Variants of a helical minibinder against a Halobacteriales DUF7344 domain-containing protein

The starting design was an 89-residue minibinder that laid its second and third helices against a largely helical surface of the target, a DUF7344 domain-containing protein from Halobacteriales (the sequence may represent a single domain). All structures were modeled, and every statement about binding is a prediction drawn from those models, with nothing measured.

Starting design: SLKRELLAARKKLQHIVRTDPNIPPSDRIFAQALVRLSKEFEKLVAEHERAKAARGEVTEEDKEMDRNLNGMMRKLIKIMRNQIKKITQ

Target: MVSDNAAGSSSGAPGWVVGGTADDDVEHPGGSIPLSTGTVCELISNARRRAVIEHVATLDADEDVGMGDLARTIAGEEHDIPPATVSAEQRKTVYVSLLQNHLPKLDAANVVAWNDRSGMVAHGECVGSLAALVESIDRACDPDGG

Predicted starting complex, target first:
């Protein structure tokens, strides 16, 4: 059986190449996300889930962030205002959606590690790869070289 | 419509990737990944539209999903068109 220690990955392939059913002419050139393409698409289709992925990916591997701080940051981005000026209502709206919907999905897929007792969120195995995908999409859509 | 634009951009990019042997490797890998991602979003959009049609009504949850999917379709269309331009210049 051939070892997975292949030297010299060919090119700088995106870190988000997913497994799942291969299409006619697409290859998996290197490391892959251990999630199906359908799961990845579902996770990144929602703006709040993308924001969580991006923010958690900025943490060091041993850091965490509280749900309240995430909610404030995301609410600020949604309203285009500094996090410090986010109202309690704006923050709560985001917090509830993270608690009830988005963190359970991201945690179940190992994108983040969510402690629902403490409310802390940290890296899961896939957060770096998904953040690279999201960043690639956002950069390509910004005409100033995002 | 965004759905038609997404399909058109994906099919054009996929055709170029299949038929042009001179694409730099990193551009080919990125284009192939965009094609895969676009196909999955096309499936998600179709599933969402079928669900709405089956119920015969549009809920507030459906309107939020519409906004999210439309936003992603616009991003994917733009990135695939930019990649097509880059590869074919």
């Amino acid at each position: 059986m051939v070892s997975d220690n292949a030297a010299g990955s060919s090119s700088g392939a995106p870190g988000w190449v997913v497994g799942g059913t291969a299409d006619d002419d697409v290859e998996h050139p290197g490391g892959s996300i251990p999630l199906s393409t359908g799961t990845v698409c579902e996770l990144i289709s929602n703006a709040r889930r993308r924001a969580v992925i991006e923010h958690v990916a900025t943490l060091d591997a041993d850091e965490d962030v509280g749900m309240g701080d995430l909610a404030r940051t995301i609410a600020g981005e949604e309203h285009d205002i500094p996090p410090a000026t986010v109202s309690a209502e704006q923050r709560k709206t985001v917090y509830v959606s993270l608690l009830q919907n988005h963190l359970p999905k991201l945690d179940a897929a190992n994108v983040v590690a969510w402690n629902d007792r403490s409310g802390m969120v940290a890296h899961g195995e896939c957060v770096g790869s998904l953040a690279a995908l999201v960043e690639s999409i956002d950069r390509a859509c910004d005409p100033d070289g995002g | 419509s965004l759905k038609r634009e997404l399909l058109a951009a994906r099919k054009k990019l996929q055709h170029i990737v299949r038929t042009d042997p001179n694409i730099p490797p990193s551009d080919r890998i990125f284009a192939q990944a965009l094609v895969r991602l676009s196909k999955e979003f096309e499936k998600l959009v179709a599933e969402h539209e079928r669900a709405k049609a089956a119920r015969g009504e549009v809920t507030e949850e459906d309107k939020e999903m519409d906004r999210n999917l439309n936003g992603m379709m616009r991003k994917l269309i733009k990135i695939m068109r930019n990649q097509i331009k880059k590869i074919t210049q």

On binder helix 2, Glu40, Phe41 and Leu44 gathered around target Cys41, while residues earlier in that helix met the target's N-terminal region. On helix 3, Asn68 hydrogen-bonded to the backbone of target Ala47, and Met72 lay against target Arg50 and Ile137. Binder Lys75, Lys78, Ile79 and Asn82 followed the target helix that carries Ile137 to Cys141. Each mutant was made from, and compared with, the best design up to that point, called the reference.

The first mutant, with alanine in place of binder Glu40 and arginine in place of His48, was predicted to bind worse. Glu40 had rested against target Thr37 and Cys41, whereas His48 had no consistent partner. The mutant could not be placed reliably on the target. Alanine may be too short to preserve that packing, but the two mutations were not separated.

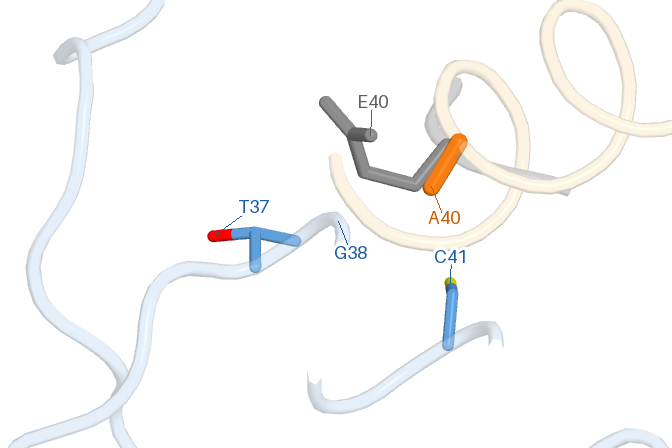
Alanine (new, orange) in place of Glu40 (old, gray), overlaid on the reference pose, with target Thr37, Gly38 and Cys41 in blue. These views use one predicted model apiece and draw its polar contacts as dashes; the discussion ignores those that don't recur across predictions.

Serine in place of binder Glu40 ranked worse than the reference and gave no dependable binding mode. Serine is polar but lacks both the length and the charge of glutamate, so polarity alone appeared insufficient beside target Thr37 and Cys41.

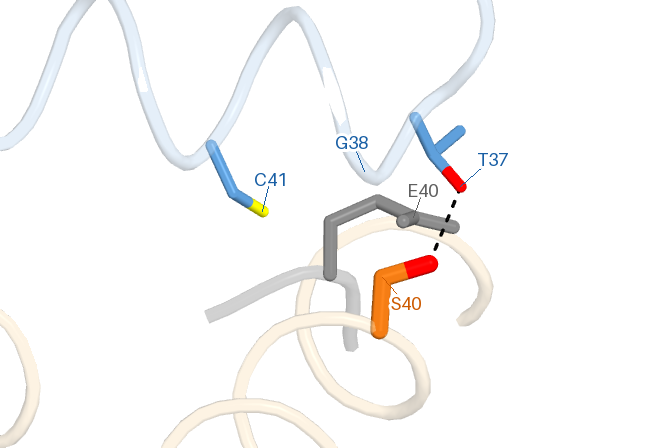
Serine in place of Glu40, with target Thr37, Gly38 and Cys41.

Proline in place of binder Ser26, together with phenylalanine in place of Met72, was predicted to stabilize the complex greatly. Phe72 kept the contacts with target Arg50 and Ile137 and added Ile44 and Ser45, while Pro26 only grazed target Ser9. The binder shifted, bringing its Lys75 against the like-charged target Arg50 and loosening helix 2 contacts with target Ala13, Val18 and Cys41. The broad, rigid ring plausibly filled the space between the target helices better than methionine, although the proline may have contributed. This mutant became the reference.

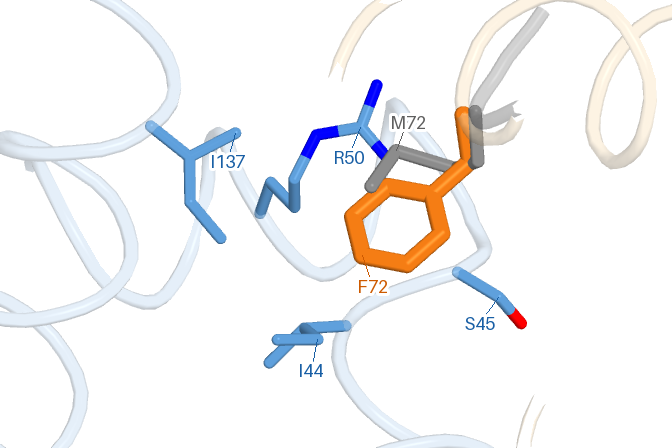
Phenylalanine in place of Met72, with target Ile44, Ser45, Arg50 and Ile137.

Asparagine in place of binder Glu64 was predicted to impair binding. The glutamate, on helix 3, had lightly touched target Arg48; the asparagine made no lasting contact, and the binder moved. Opposite charges attract even without close packing, which may be what the shorter, neutral side chain gave up.

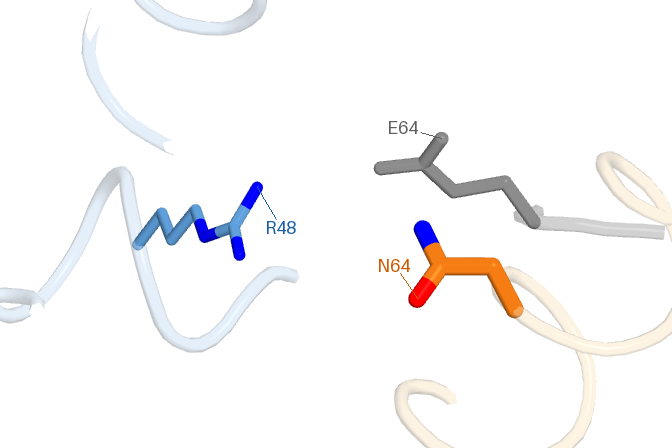
Asparagine in place of Glu64, with target Arg48.

With tyrosine in place of binder Phe41, the design ranked far worse. The phenylalanine had sat against target Cys41 and Ser45, and the mutant had no well-defined position on the target. Tyrosine adds only a hydroxyl, which suggested that this site offered the group too little room or no hydrogen-bonding partner.

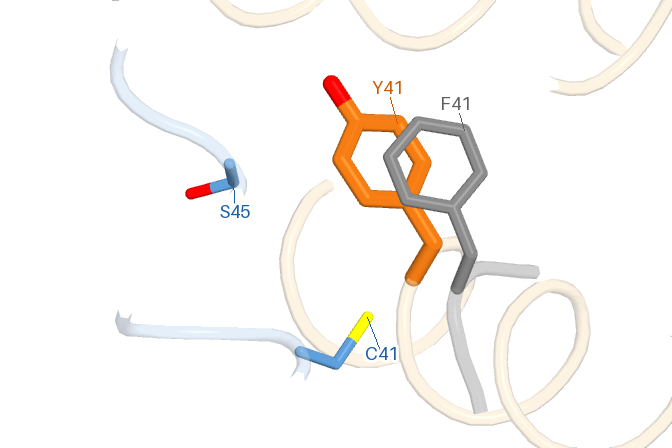
Tyrosine in place of Phe41, with target Cys41 and Ser45.

Lysine in place of binder Gln32 was predicted to destabilize the complex. This helix 2 glutamine had met target Asp25 and Val26 in the starting design, but it had no persistent contact in the reference, and neither did the lysine. The contacts therefore did not explain the result.

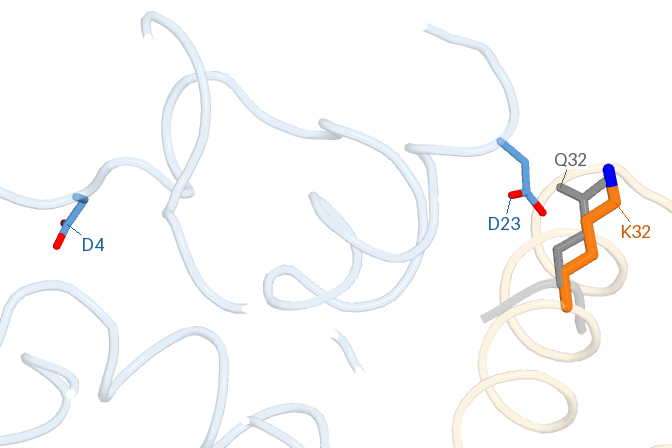
Lysine in place of Gln32, with target Asp4 and Asp23.

A mutant with methionine in place of both Leu44 and Phe72 of the binder was predicted to bind far worse. Met44 settled against target Cys41 and Glu42, which leucine had only brushed. Met72, however, kept target Ile44 while losing Ser45, Arg50 and Ile137, and binder Lys75 no longer packed against Arg50. Since Pro26 was still present, this supported a role for the ring at position 72, though a cost from Met44 could not be excluded.

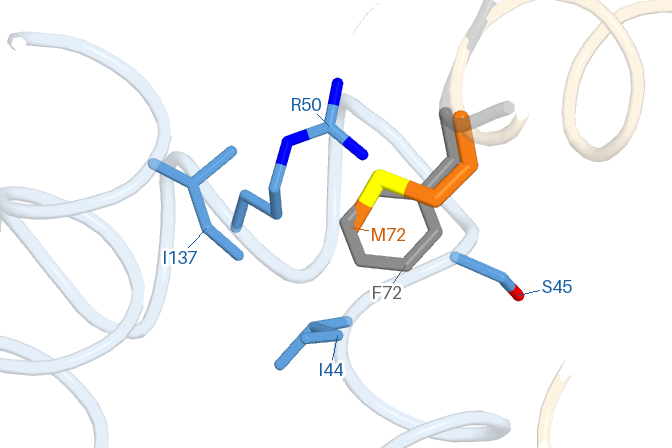
Methionine in place of Phe72, with target Ile44, Ser45, Arg50 and Ile137.

Arginine in place of binder Asn68 was predicted to impair binding severely. The asparagine had lain against target Asn46 and hydrogen-bonded to the backbone of Ala47, and no reliable arrangement emerged for the mutant. A bond to backbone demands a particular distance and angle, which the short amide probably met and the much longer arginine could not.

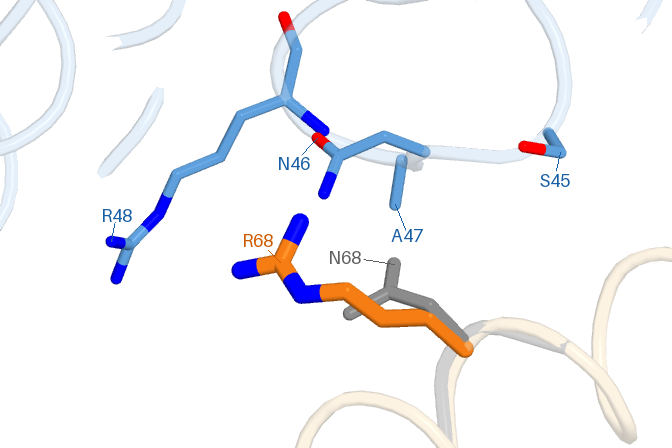
Arginine in place of Asn68, overlaid on the reference pose, with target Ser45 to Arg48.

Glutamine in place of binder Arg36, on helix 2, ranked worse. The arginine had been in marginal contact with target Thr37, and the glutamine skimmed Val17, Gly19 and Thr37. As the binder shifted, helix 2 gained packing against target Trp16, Glu42 and Ser136, but binder Phe72 lost target Ile137. The added contacts evidently did not compensate for what had changed, though no single cause was clear.

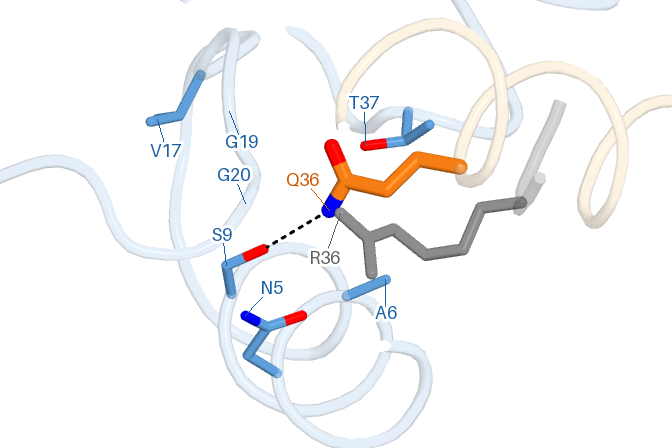
Glutamine in place of Arg36, with target residues including Val17, Gly19 and Thr37.

Threonine in place of binder Glu64, combined with arginine in place of Ile79, was predicted to destabilize the complex greatly. Ile79 had covered target Ile137 and Ala140, Glu64 had just reached target Arg48, and the mutant's placement was uncertain. A charged group on that nonpolar patch was a likely penalty, but changing Glu64 alone had already proved unfavorable, so both mutations may have mattered.

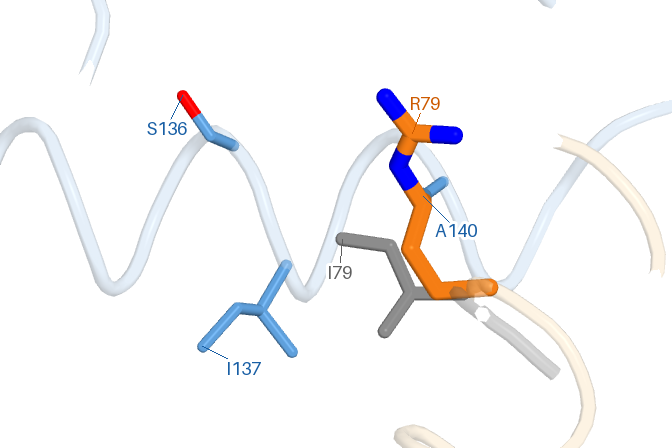
Arginine in place of Ile79, with target Ser136, Ile137 and Ala140.

The mutant with threonine in place of binder Glu40 was predicted to bind far worse. In the reference, the glutamate stretched across target Thr37, Gly38 and Cys41; with threonine, no convincing complex was obtained. A short side chain that branches next to the backbone probably could not span this surface, and threonine also favors helices less than glutamate does.

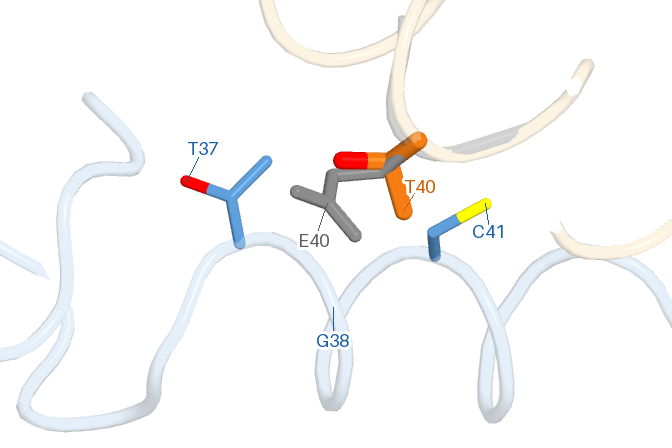
Threonine in place of Glu40, overlaid on the reference pose, with target Thr37, Gly38 and Cys41.

Tyrosine in place of binder Arg28, with histidine in place of Asn68, ranked far worse and left the binding mode unresolved. Arg28, on helix 2, had no regular target contact, whereas Asn68 supplied the hydrogen bond to target Ala47. Disruption of that bond by a bulkier ring was the likelier explanation, in keeping with the Arg68 mutant, but neither mutation was tested alone.

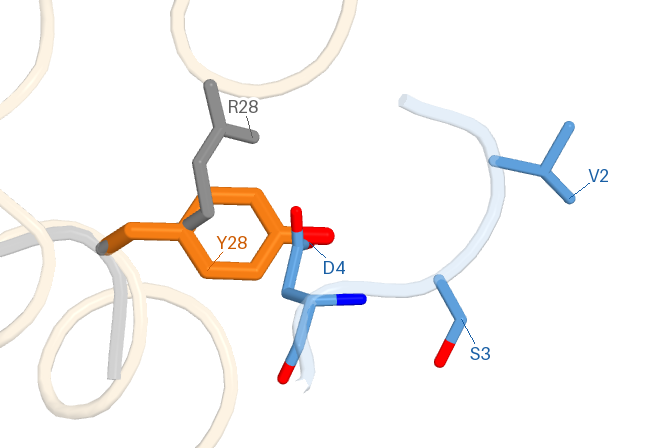
Tyrosine in place of Arg28, overlaid on the reference pose, with target Val2, Ser3 and Asp4.

Lysine in place of binder Glu40 was predicted to impair binding greatly. The glutamate's fit against target Thr37, Gly38 and Cys41 gave way to a model with no trustworthy placement. Lysine has ample length, so reach alone seemed inadequate here, and the charge or shape of the end group probably mattered too.

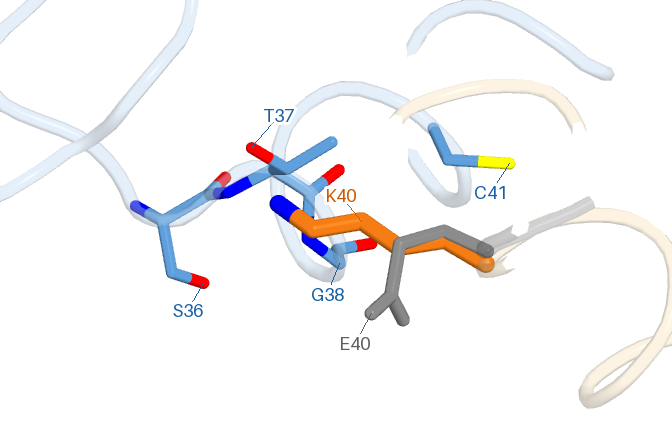
Lysine in place of Glu40, overlaid on the reference pose, with target Ser36, Thr37, Gly38 and Cys41.

Leucine in place of binder Phe41 was predicted to improve binding. It stayed against target Cys41 but no longer reached Ser45. The binder moved, so that its Ile29 met target His28 and its Phe30 met target Pro29 and Ser136. A smaller side chain that was still nonpolar may have let helix 2 settle more favorably, a reading consistent with the poor ranking of the larger tyrosine. This mutant, which retained Pro26 and Phe72, became the reference.

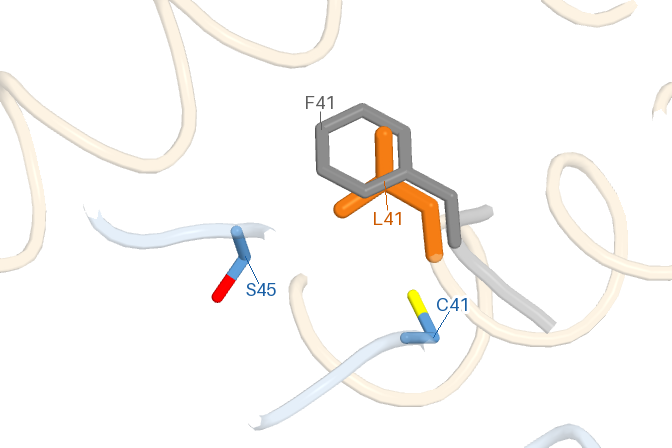
Leucine in place of Phe41, with target Cys41 and Ser45.

With glutamine in place of binder Met65, on helix 3, the design was predicted to bind worse. Neither side chain held a contact with the target, yet the binder shifted. Its Arg36 gained target Trp16, while its Phe30 left target Pro29 and its Leu37 left target Thr37. The effect was presumably indirect, perhaps arising from how the binder's own helices fitted together.

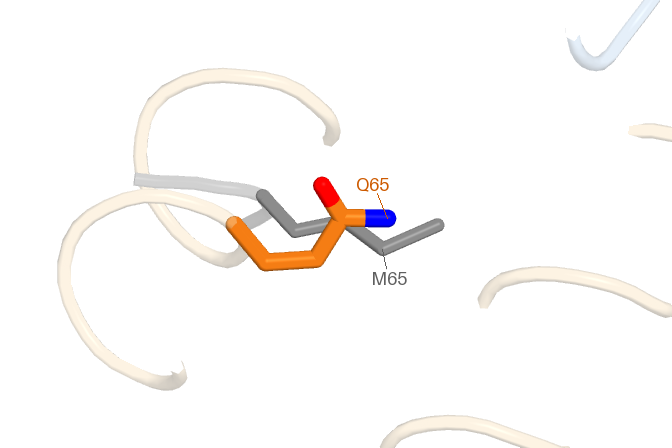
Glutamine in place of Met65, with no target residue near enough to be drawn.

Histidine in place of binder Glu40 was predicted to destabilize the complex strongly. It touched target Thr37, Gly38 and Cys41 just as glutamate had, so the contacts did not account for the difference. Taken with the other replacements at this position, the result pointed to a preference for the carboxylate on a flexible stem, although no salt bridge to the target was seen.

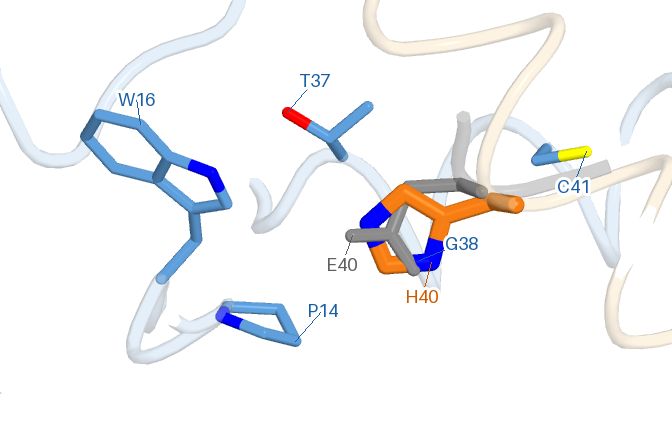
Histidine in place of Glu40, with target Pro14, Trp16, Thr37, Gly38 and Cys41.

A mutant carrying glutamate in place of binder Ala54 and methionine in place of Lys75 ranked worse. Position 54, on helix 2, had no stable target contact in either form. Lys75 had formed a salt bridge with target Asp138 and lain along Arg50, Ile137 and Cys141, of which methionine kept only Arg50. Elsewhere, the binder gained contacts with target Ile44, Asn46 and Ala140 and lost others with His28, Pro29 and Thr37. The lysine's salt bridge and packing seemed to outweigh any repulsion from Arg50, although Glu54 could also have had an effect.

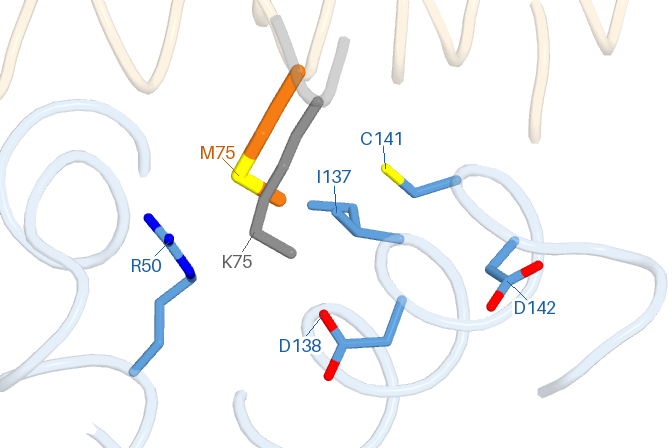
Methionine in place of Lys75, with target Arg50, Ile137, Asp138, Cys141 and Asp142.

Lysine in place of binder Glu40, paired with tryptophan in place of Phe72, was predicted to bind far worse. In the reference, Glu40 covered target Thr37, Gly38 and Cys41, and Phe72 covered Ile44 and Ser45; the mutant could not be positioned with any certainty. Because Lys40 alone had been strongly unfavorable in an earlier reference, the result said little about whether tryptophan would fit.

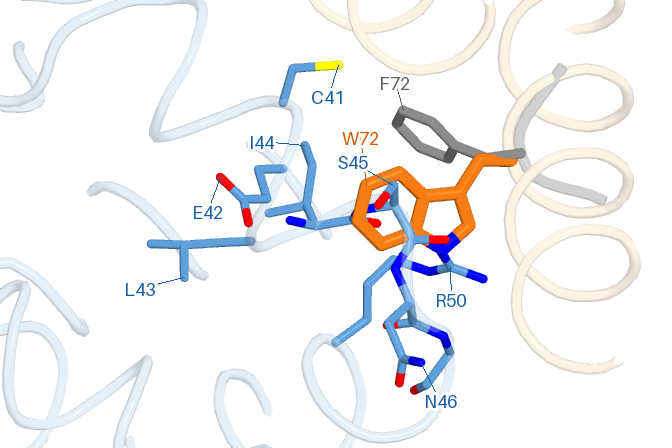
Tryptophan in place of Phe72, overlaid on the reference pose, with target residues including Ile44, Ser45 and Arg50.

Methionine in place of binder Leu41 and aspartate in place of Phe72 were together predicted to impair binding severely. Leu41 had rested on target Cys41 and Phe72 on target Ile44 and Ser45, and the mutant found no clear seat. Burying a small, charged side chain where a ring had been would probably be costly, but the share due to Met41 was unknown.

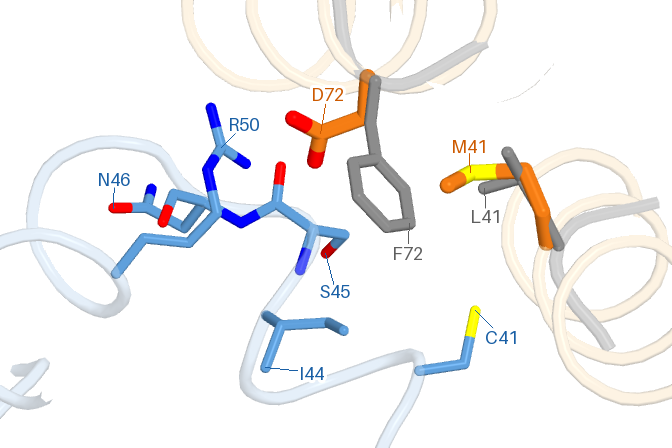
Aspartate in place of Phe72 and methionine in place of Leu41, overlaid on the reference pose, with target residues including Cys41, Ile44 and Ser45.

The best design overall carried proline in place of Ser26, leucine in place of Phe41 and phenylalanine in place of Met72. It ranked far better than the starting design, and its interface was modeled with confidence.

Final design: SLKRELLAARKKLQHIVRTDPNIPPPDRIFAQALVRLSKELEKLVAEHERAKAARGEVTEEDKEMDRNLNGFMRKLIKIMRNQIKKITQ

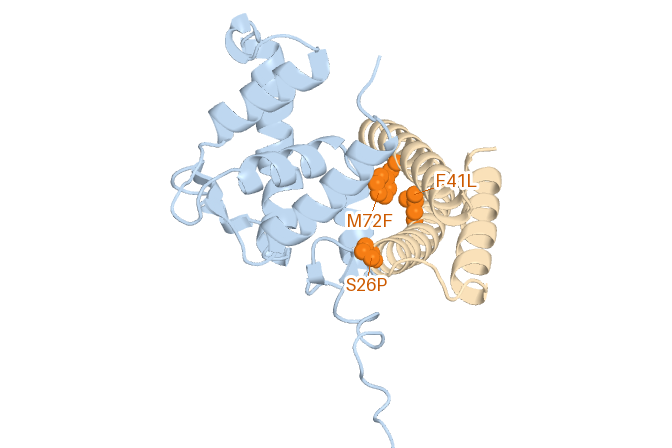
The whole final complex, with the target in pale blue, the binder in pale orange and side chains that differ from the start as orange spheres.

The predictions favored a binder that covered the target from Thr37 to Arg50 and from Ser136 to Cys141 with two helices. On binder helix 2, they favored glutamate at position 40, against target Thr37, Gly38 and Cys41, and a moderately sized nonpolar residue at 41, where leucine outranked phenylalanine. Binder Ile29, Phe30 and Leu37 extended this surface but were not varied. On helix 3, the preferred residues were asparagine at 68 for the backbone of target Ala47, phenylalanine at 72 over target Ile44 and Ser45, lysine at 75 for target Asp138, and isoleucine at 79 over target Ile137 and Ala140. The evidence for positions 72, 75 and 79, as for Pro26, came only from double mutants. Binder Lys78 and Asn82, also unvaried, added hydrogen bonds to the target backbone.

The predictions disfavored every tested replacement of binder Glu40, tyrosine at 41, bulkier residues at 68 and, less certainly, charged residues at 72 or 79. They also favored keeping binder Gln32, Arg36, Glu64 and Met65, where the replacements tried ranked worse even though these residues had little or no direct contact with the target.